Interviewer: The target is a DUF596 domain-containing protein: MNQISAILKIFQEWHENMGLEYLWYASDDELTRFYPELEIEYDPDTAFFKALEALLKSGDKCLFYNLNSEEPSRDGEHLAGTPEEQLALLKEVWIGKAEMDKMDEENGYLGWYFLMFCPYSLAHKIYDESGNFVKWWHAE

The starting design is a 63-residue minibinder: MLTKEEAERIIEALKKADKEAEKEIFRLEAEGKLSNPEAAPLYRAARRSFKKAYRKTEKLEKQ

A model of the two together, with the target as the first chain:
Amino acid sequence: MNQISAILKIFQEWHENMGLEYLWYASDDELTRFYPELEIEYDPDTAFFKALEALLKSGDKCLFYNLNSEEPSRDGEHLAGTPEEQLALLKEVWIGKAEMDKMDEENGYLGWYFLMFCPYSLAHKIYDESGNFVKWWHAE
Amino acid sequence: MLTKEEAERIIEALKKADKEAEKEIFRLEAEGKLSNPEAAPLYRAARRSFKKAYRKTEKLEKQ
Repeated sequence: MNQISAILKIFQEWHENMGLEYLWYASDDELTRFYPELEIEYDPDTAFFKALEALLKSGDKCLFYNLNSEEPSRDGEHLAGTPEEQLALLKEVWIGKAEMDKMDEENGYLGWYFLMFCPYSLAHKIYDESGNFVKWWHAE
Repeated sequence: MLTKEEAERIIEALKKADKEAEKEIFRLEAEGKLSNPEAAPLYRAARRSFKKAYRKTEKLEKQ
């Protein structure tokens, strides 16, 4: 099992319908906890974006503007672009593991960057028992 | 107006409440008492509430 598949498995099995910070946890601290002998090919930041790219390309996930955006009326609005364009927008505001860890330490709260600063969150398609699309769920 | 010390105590209490809510929702989901469609909205509501209260507390702090 490669690094990206392991991250996606953690996210799908333990963090179903949860926000971006849970994909980050799966890409960082949880990866080595769940798979201590896994060969690590990518640093956590690179791995996170590769895992997110796979999710966005699946067609079942999309980024959306959250309450941290400069325009509160956009809360819940999906990003319009391709997976690559959505990733590029997140990369523009991404602060990286070192700064995220520093924020978490200073605030005594895991995932501080995502909660207070990151303007994007992850939306999930929800299906019924028959496999019919029901709605987008906007995780924060 | 709040002093810095008073604002910090409120923020610490808010952080504790948010962590305890997350733990409880997770516990109920793991026990099968909440489905994921029921639990996810509670996580979101808790996080949005915490963020709003945190920002209000900051605005009340004397600068």

Where do they meet?

Designer: The binder's first helix lies against target Tyr22, Tyr109 and Trp112. Its second runs from target Glu16 and Asn17, past Trp137 and Glu140, to a hydrophobic patch of Trp112, Leu115 and Met116. All structures and binding effects here are inferred by computation, not observed.

Interviewer: What does Arg44Pro do to that starting parent?

Designer: Binder Arg44, in the second helix, rests on target Trp137 and hydrogen-bonds to the His138 backbone. The mutation is expected to hurt badly, and no reliable bound arrangement emerges. Proline lacks a backbone amide hydrogen, so it probably disrupts the helix here.

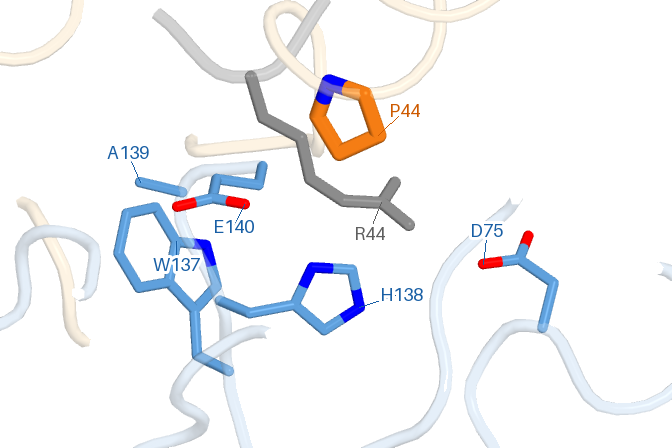
Arg44Pro, with the old side chain gray, the new one orange, and target Asp75, Trp137, His138 and Glu140 blue. Each close-up shows one of several predicted models, with close polar atoms joined by dashes; only those that persist from model to model count as bonds in the text.

Interviewer: And Pro37Leu?

Designer: Binder Pro37, early in the second helix, has no stable partner. This design comes out ahead in the prediction and becomes the parent. Leucine only grazes target Asn17 and Ile126, but binder Phe26 now meets target Met18 and Tyr22, and binder Tyr43 hydrogen-bonds to target Glu21. Removing proline may let the helices settle better.

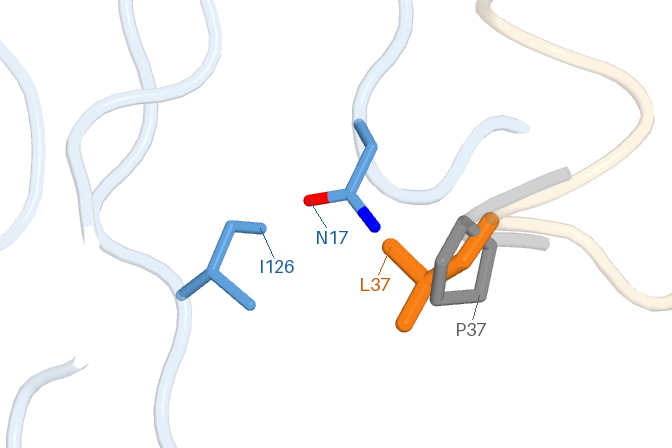
Pro37Leu beside target Asn17 and Ile126.

Interviewer: How about Phe26Leu with Ala40Ile?

Designer: Binder Phe26, in the first helix, covers target Met18 and Tyr22, while binder Ala40 sits against target Trp137. The pair comes out behind in the prediction, with its placement uncertain. Lost aromatic surface or crowding by the branched isoleucine could be responsible.

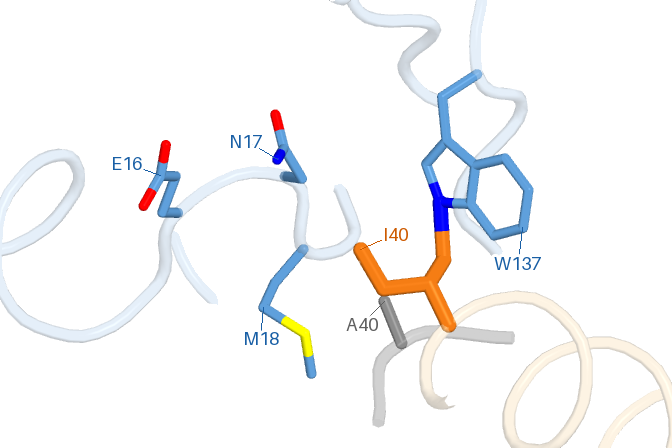
Ala40Ile among target Glu16, Asn17, Met18 and Trp137.

Interviewer: What happens with Glu22Leu?

Designer: Binder Glu22, in the first helix, hydrogen-bonds to target Tyr22. The prediction is essentially unchanged, so the parent stays. Leucine just brushes target Tyr109, which loses its hydrogen bond to binder Arg47. The glutamate's own bond appears dispensable.

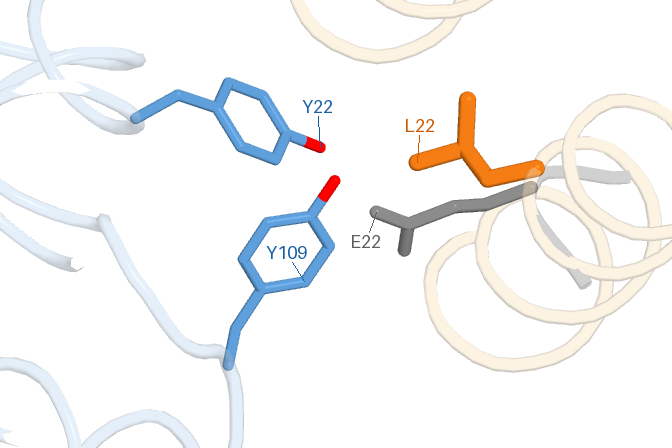
Glu22Leu near target Tyr22 and Tyr109.

Interviewer: And Arg47Gln, Phe50Trp and Tyr54Leu together?

Designer: Along the second helix, binder Arg47 hydrogen-bonds to target Tyr109, binder Phe50 nestles among target Tyr109, Trp112 and Leu115, and binder Tyr54 covers target Trp112 and Met116. The design comes out far behind in the prediction, without a dependable complex. Reshaping successive turns probably spoils the fit, though no single mutation can be blamed.

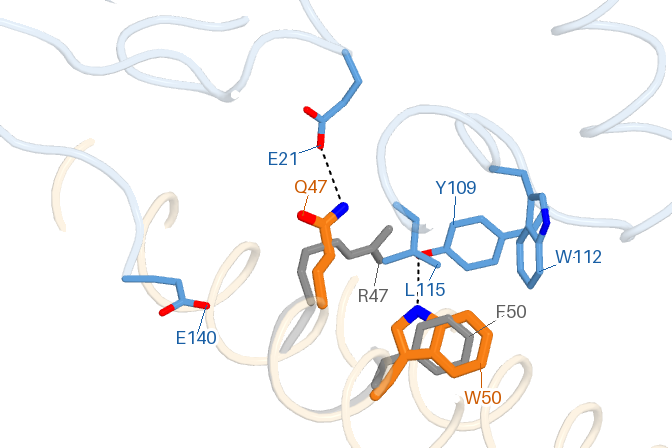
Phe50Trp and Arg47Gln with target Glu21, Tyr109, Trp112, Leu115 and Glu140.

Interviewer: What about Pro41Val, Lys51Ser and Tyr54Ile?

Designer: Binder Pro41 touches target Trp137. Binder Lys51 lies on target Leu115 and Met116, bonds to the Leu115 backbone and pairs with Glu140, while binder Tyr54 covers target Trp112 and Met116. These mutations are expected to hurt greatly, and the binder finds no clear position. Shorter side chains at 51 and 54 may leave the hydrophobic patch uncovered.

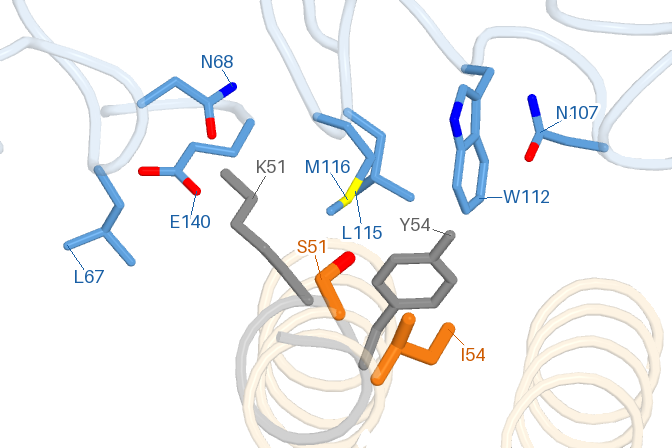
Lys51Ser and Tyr54Ile laid onto the parent's pose, near target Leu67, Trp112, Leu115, Met116 and Glu140.

Interviewer: How does Arg44Ser fare?

Designer: In this parent, binder Arg44 contacts target Trp137, bonds to the His138 backbone and forms a salt bridge with Glu140. Serine is expected to help, and it is carried forward. It still touches target Trp137 and bonds to the Glu140 backbone. Binder Lys51 gains target Leu67, while binder Arg47 loses its bond to target Tyr109. A compact polar residue seems sufficient, suggesting that proline's problem is its backbone.

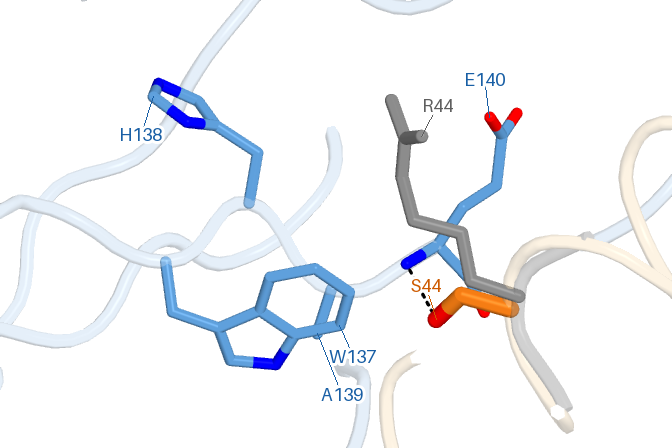
Arg44Ser beside target Trp137, His138, Ala139 and Glu140.

Interviewer: And Asn36Ser with Lys51Arg?

Designer: Binder Asn36 hydrogen-bonds to target Asn17 and the Glu16 backbone, and binder Lys51 engages target Leu67, Leu115 and Glu140. The pair comes out ahead in the prediction, giving a new parent. Serine bonds to both of asparagine's partners. Arginine keeps the bond to the target's Leu115 backbone, loses the Glu140 salt bridge, and adds Met116 contact and a bond to Asn68. Its longer reach may contribute, but the two effects cannot be separated.

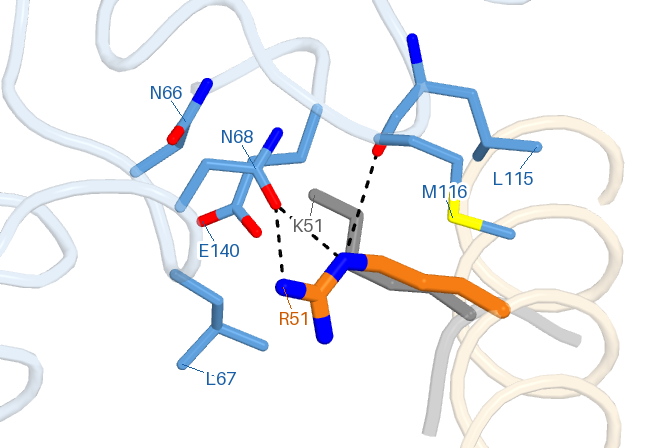
Lys51Arg among target Leu67, Asn68, Leu115, Met116 and Glu140.

Interviewer: What comes of Glu22Val, Ala40Met and Phe50Met?

Designer: Binder Glu22 bonds to target Tyr22, binder Ala40 touches target Asn17 and Trp137, and binder Phe50 meets target Tyr109, Trp112 and Leu115. The combination is expected to hurt substantially. Valine finds no lasting partner, binder Met40 keeps alanine's partners, and binder Met50 misses target Tyr109. Binder Phe26 also leaves target Met18 and Tyr22, so poorer aromatic packing is a plausible cause.

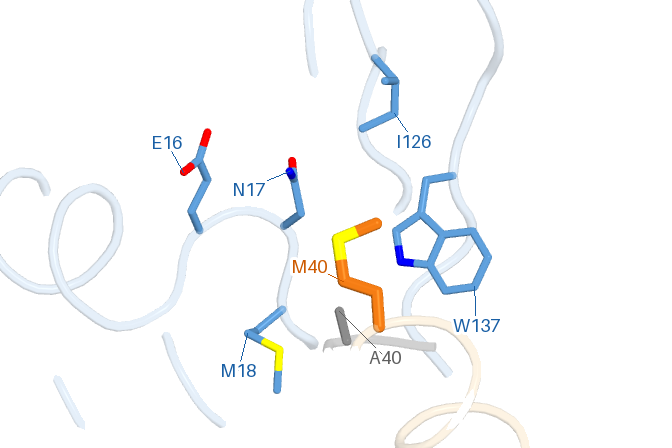
Ala40Met with target Glu16, Asn17, Met18, Ile126 and Trp137.

Interviewer: What does Tyr54His do?

Designer: Binder Tyr54 lies across target Trp112 and Met116. Histidine comes out far behind in the prediction. It touches the same pair, but binder Glu22 and Phe26 lose their contacts around target Met18 and Tyr22. The smaller, more polar ring may anchor this end less well, shifting the binder.

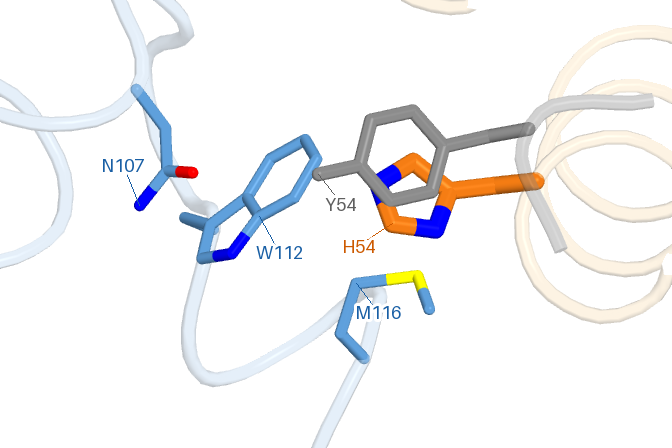
Tyr54His near target Asn107, Trp112 and Met116.

Interviewer: And Tyr54Leu alone?

Designer: This replaces the same ring over target Trp112 and Met116, and it too is expected to hurt severely. Leucine reaches both, yet binder Phe50 loses target Trp112 and binder Ser36 loses its bond to target Asn17. Hydrophobicity alone seems insufficient, and the site probably needs a broad aromatic face.

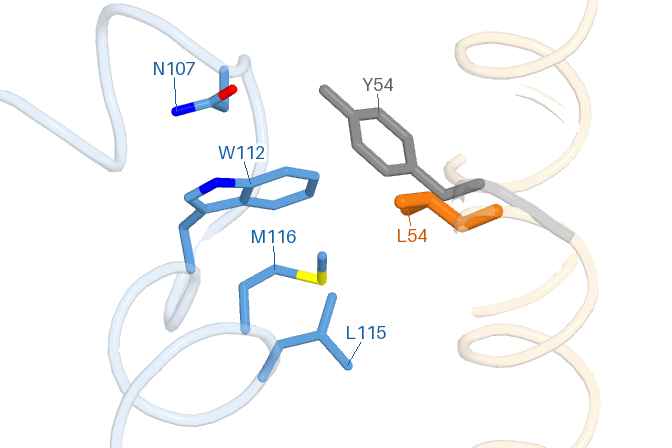
Tyr54Leu near target Asn107, Trp112, Leu115 and Met116.

Interviewer: How about Glu22Asp with Tyr43Arg?

Designer: Binder Glu22 bonds to target Tyr22, and binder Tyr43 leans on target Met18 and Tyr22. This design comes out behind in the prediction. Aspartate preserves the bond, but arginine keeps only target Met18, and binder Phe26 loses both partners. A charged group may suit this largely nonpolar cluster poorly, although the shorter acid could also matter.

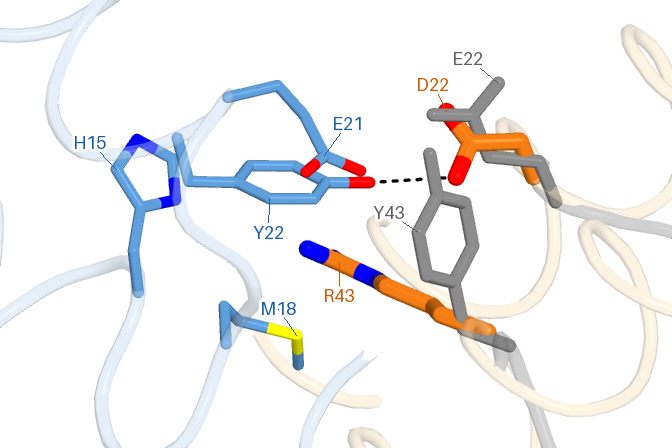
Tyr43Arg and Glu22Asp with target His15, Met18, Glu21 and Tyr22.

Interviewer: What about Arg47Leu?

Designer: Binder Arg47 now forms a salt bridge with target Glu21 and lies along Leu115. Leucine is expected to hurt a great deal, leaving no trustworthy bound structure. It offers nonpolar surface but cannot pair with an acid, so arginine's charge and reach probably matter.

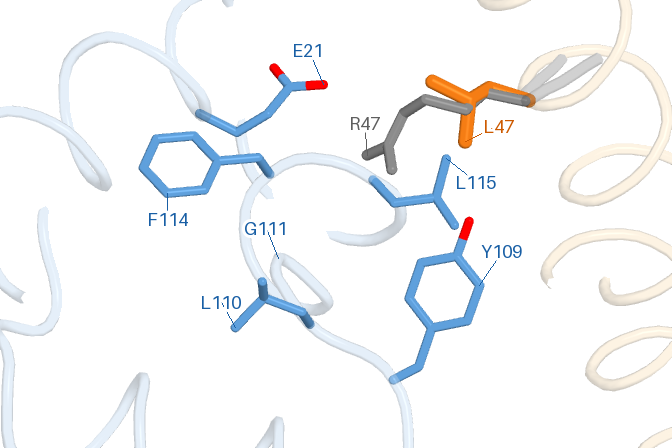
Arg47Leu among target Glu21, Tyr109, Phe114 and Leu115.

Interviewer: And Arg51Val?

Designer: Binder Arg51 touches target Leu67 and Met116 and bonds to Asn68 and the Leu115 backbone. Valine comes out about level in the prediction, so the parent keeps arginine. Valine fits against target Leu67, Leu115 and Met116, while binder Arg55 takes over the bond to target Asn68. Nonpolar packing and that neighbor apparently compensate.

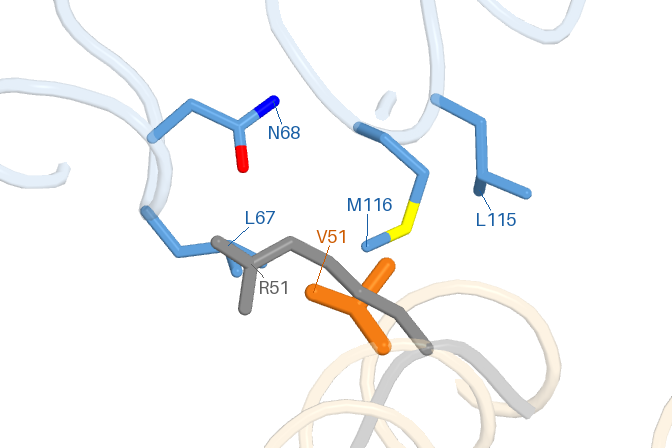
Arg51Val beside target Leu67, Asn68, Leu115 and Met116.

Interviewer: What happens with Phe26Arg and Phe50Tyr?

Designer: Binder Phe26 covers target Met18 and Tyr22, and binder Phe50 sits among target Tyr109, Trp112 and Leu115. In the prediction, the pair comes out far behind. Arginine instead bonds to target His15 and the Trp14 backbone, while tyrosine retains phenylalanine's partners. Lost packing at 26 or a buried hydroxyl at 50 could be costly, but the contacts do not settle which.

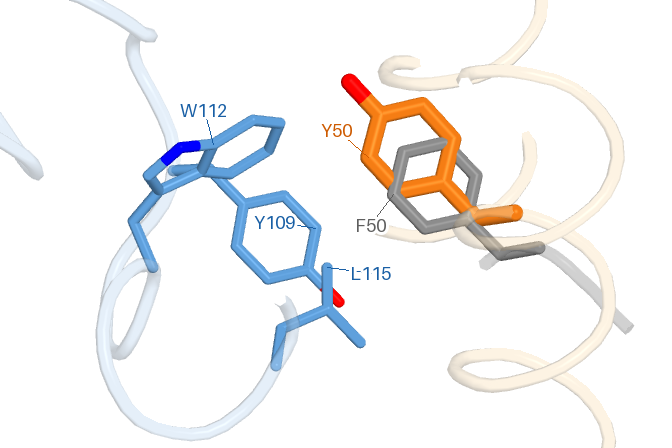
Phe50Tyr against target Tyr109, Trp112 and Leu115.

Interviewer: And Asp18Leu, Pro41Glu and Ser44Asn?

Designer: Binder Asp18, in the first helix, hydrogen-bonds to target Tyr109. Binder Pro41 and Ser44 touch target Trp137, with serine also bonding to the target's Glu140 backbone. Together the mutations are expected to help, and all are kept. Leucine rests on target Tyr109, glutamate keeps Trp137 and adds a salt bridge to Lys135, and asparagine retains serine's contacts while also lying against Glu140. Binder Glu22 switches from target Tyr22 to Tyr109, and binder Phe26 loses target Tyr22. The new charge pair and fuller packing around Tyr109 may both contribute, though neither is isolated.

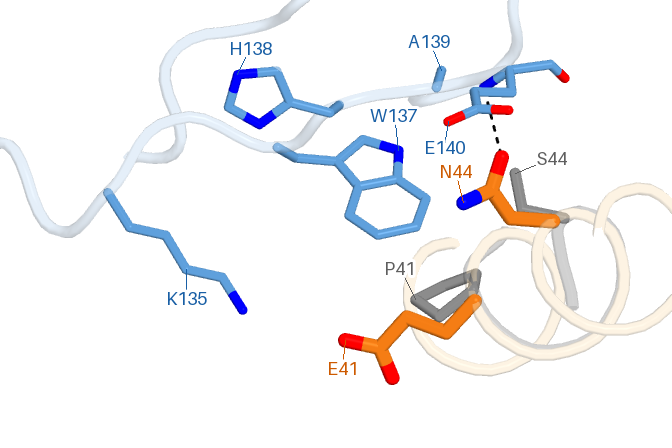
Ser44Asn and Pro41Glu with target Lys135, Trp137, His138, Ala139 and Glu140.

Interviewer: Which design is best overall?

Designer: That one, which comes out far ahead of the start in the prediction and has a confidently modelled interface. Relative to the start, it carries Asp18Leu, Asn36Ser, Pro37Leu, Pro41Glu, Arg44Asn and Lys51Arg.

Its sequence is: MLTKEEAERIIEALKKALKEAEKEIFRLEAEGKLSSLEAAELYNAARRSFRKAYRKTEKLEKQ

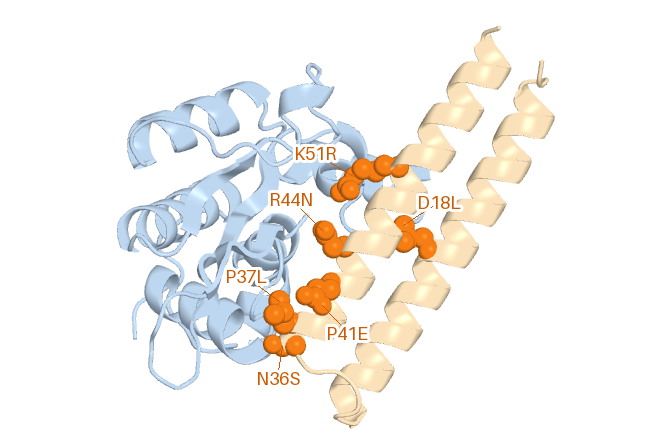
The whole final complex, with the target pale blue, the binder pale orange and side chains that differ from the start as orange spheres.

Interviewer: So what does this target want from a binder?

Designer: The predictions favor a second helix that presents Tyr54 to target Trp112 and Met116, and Arg47 to target Glu21. Single mutations support both. They also favor binder Phe50 on the hydrophobic patch, binder Phe26 and Tyr43 near target Met18, and a small residue at binder position 40, although that evidence comes from combined mutations.

Around this core, they favor leucine over proline at binder position 37 and a compact polar residue at 44 that bonds to the target backbone. Binder Leu18, Ser36 and Glu41 belong to favored combinations, with the glutamate facing target Lys135. Binder position 22 tolerates glutamate or leucine, and 51 accepts arginine or valine. The changes to avoid, as modelled, are proline at 44, leucine at 47, smaller side chains at 54 and, less certainly, arginine in place of the rings at 26 and 43.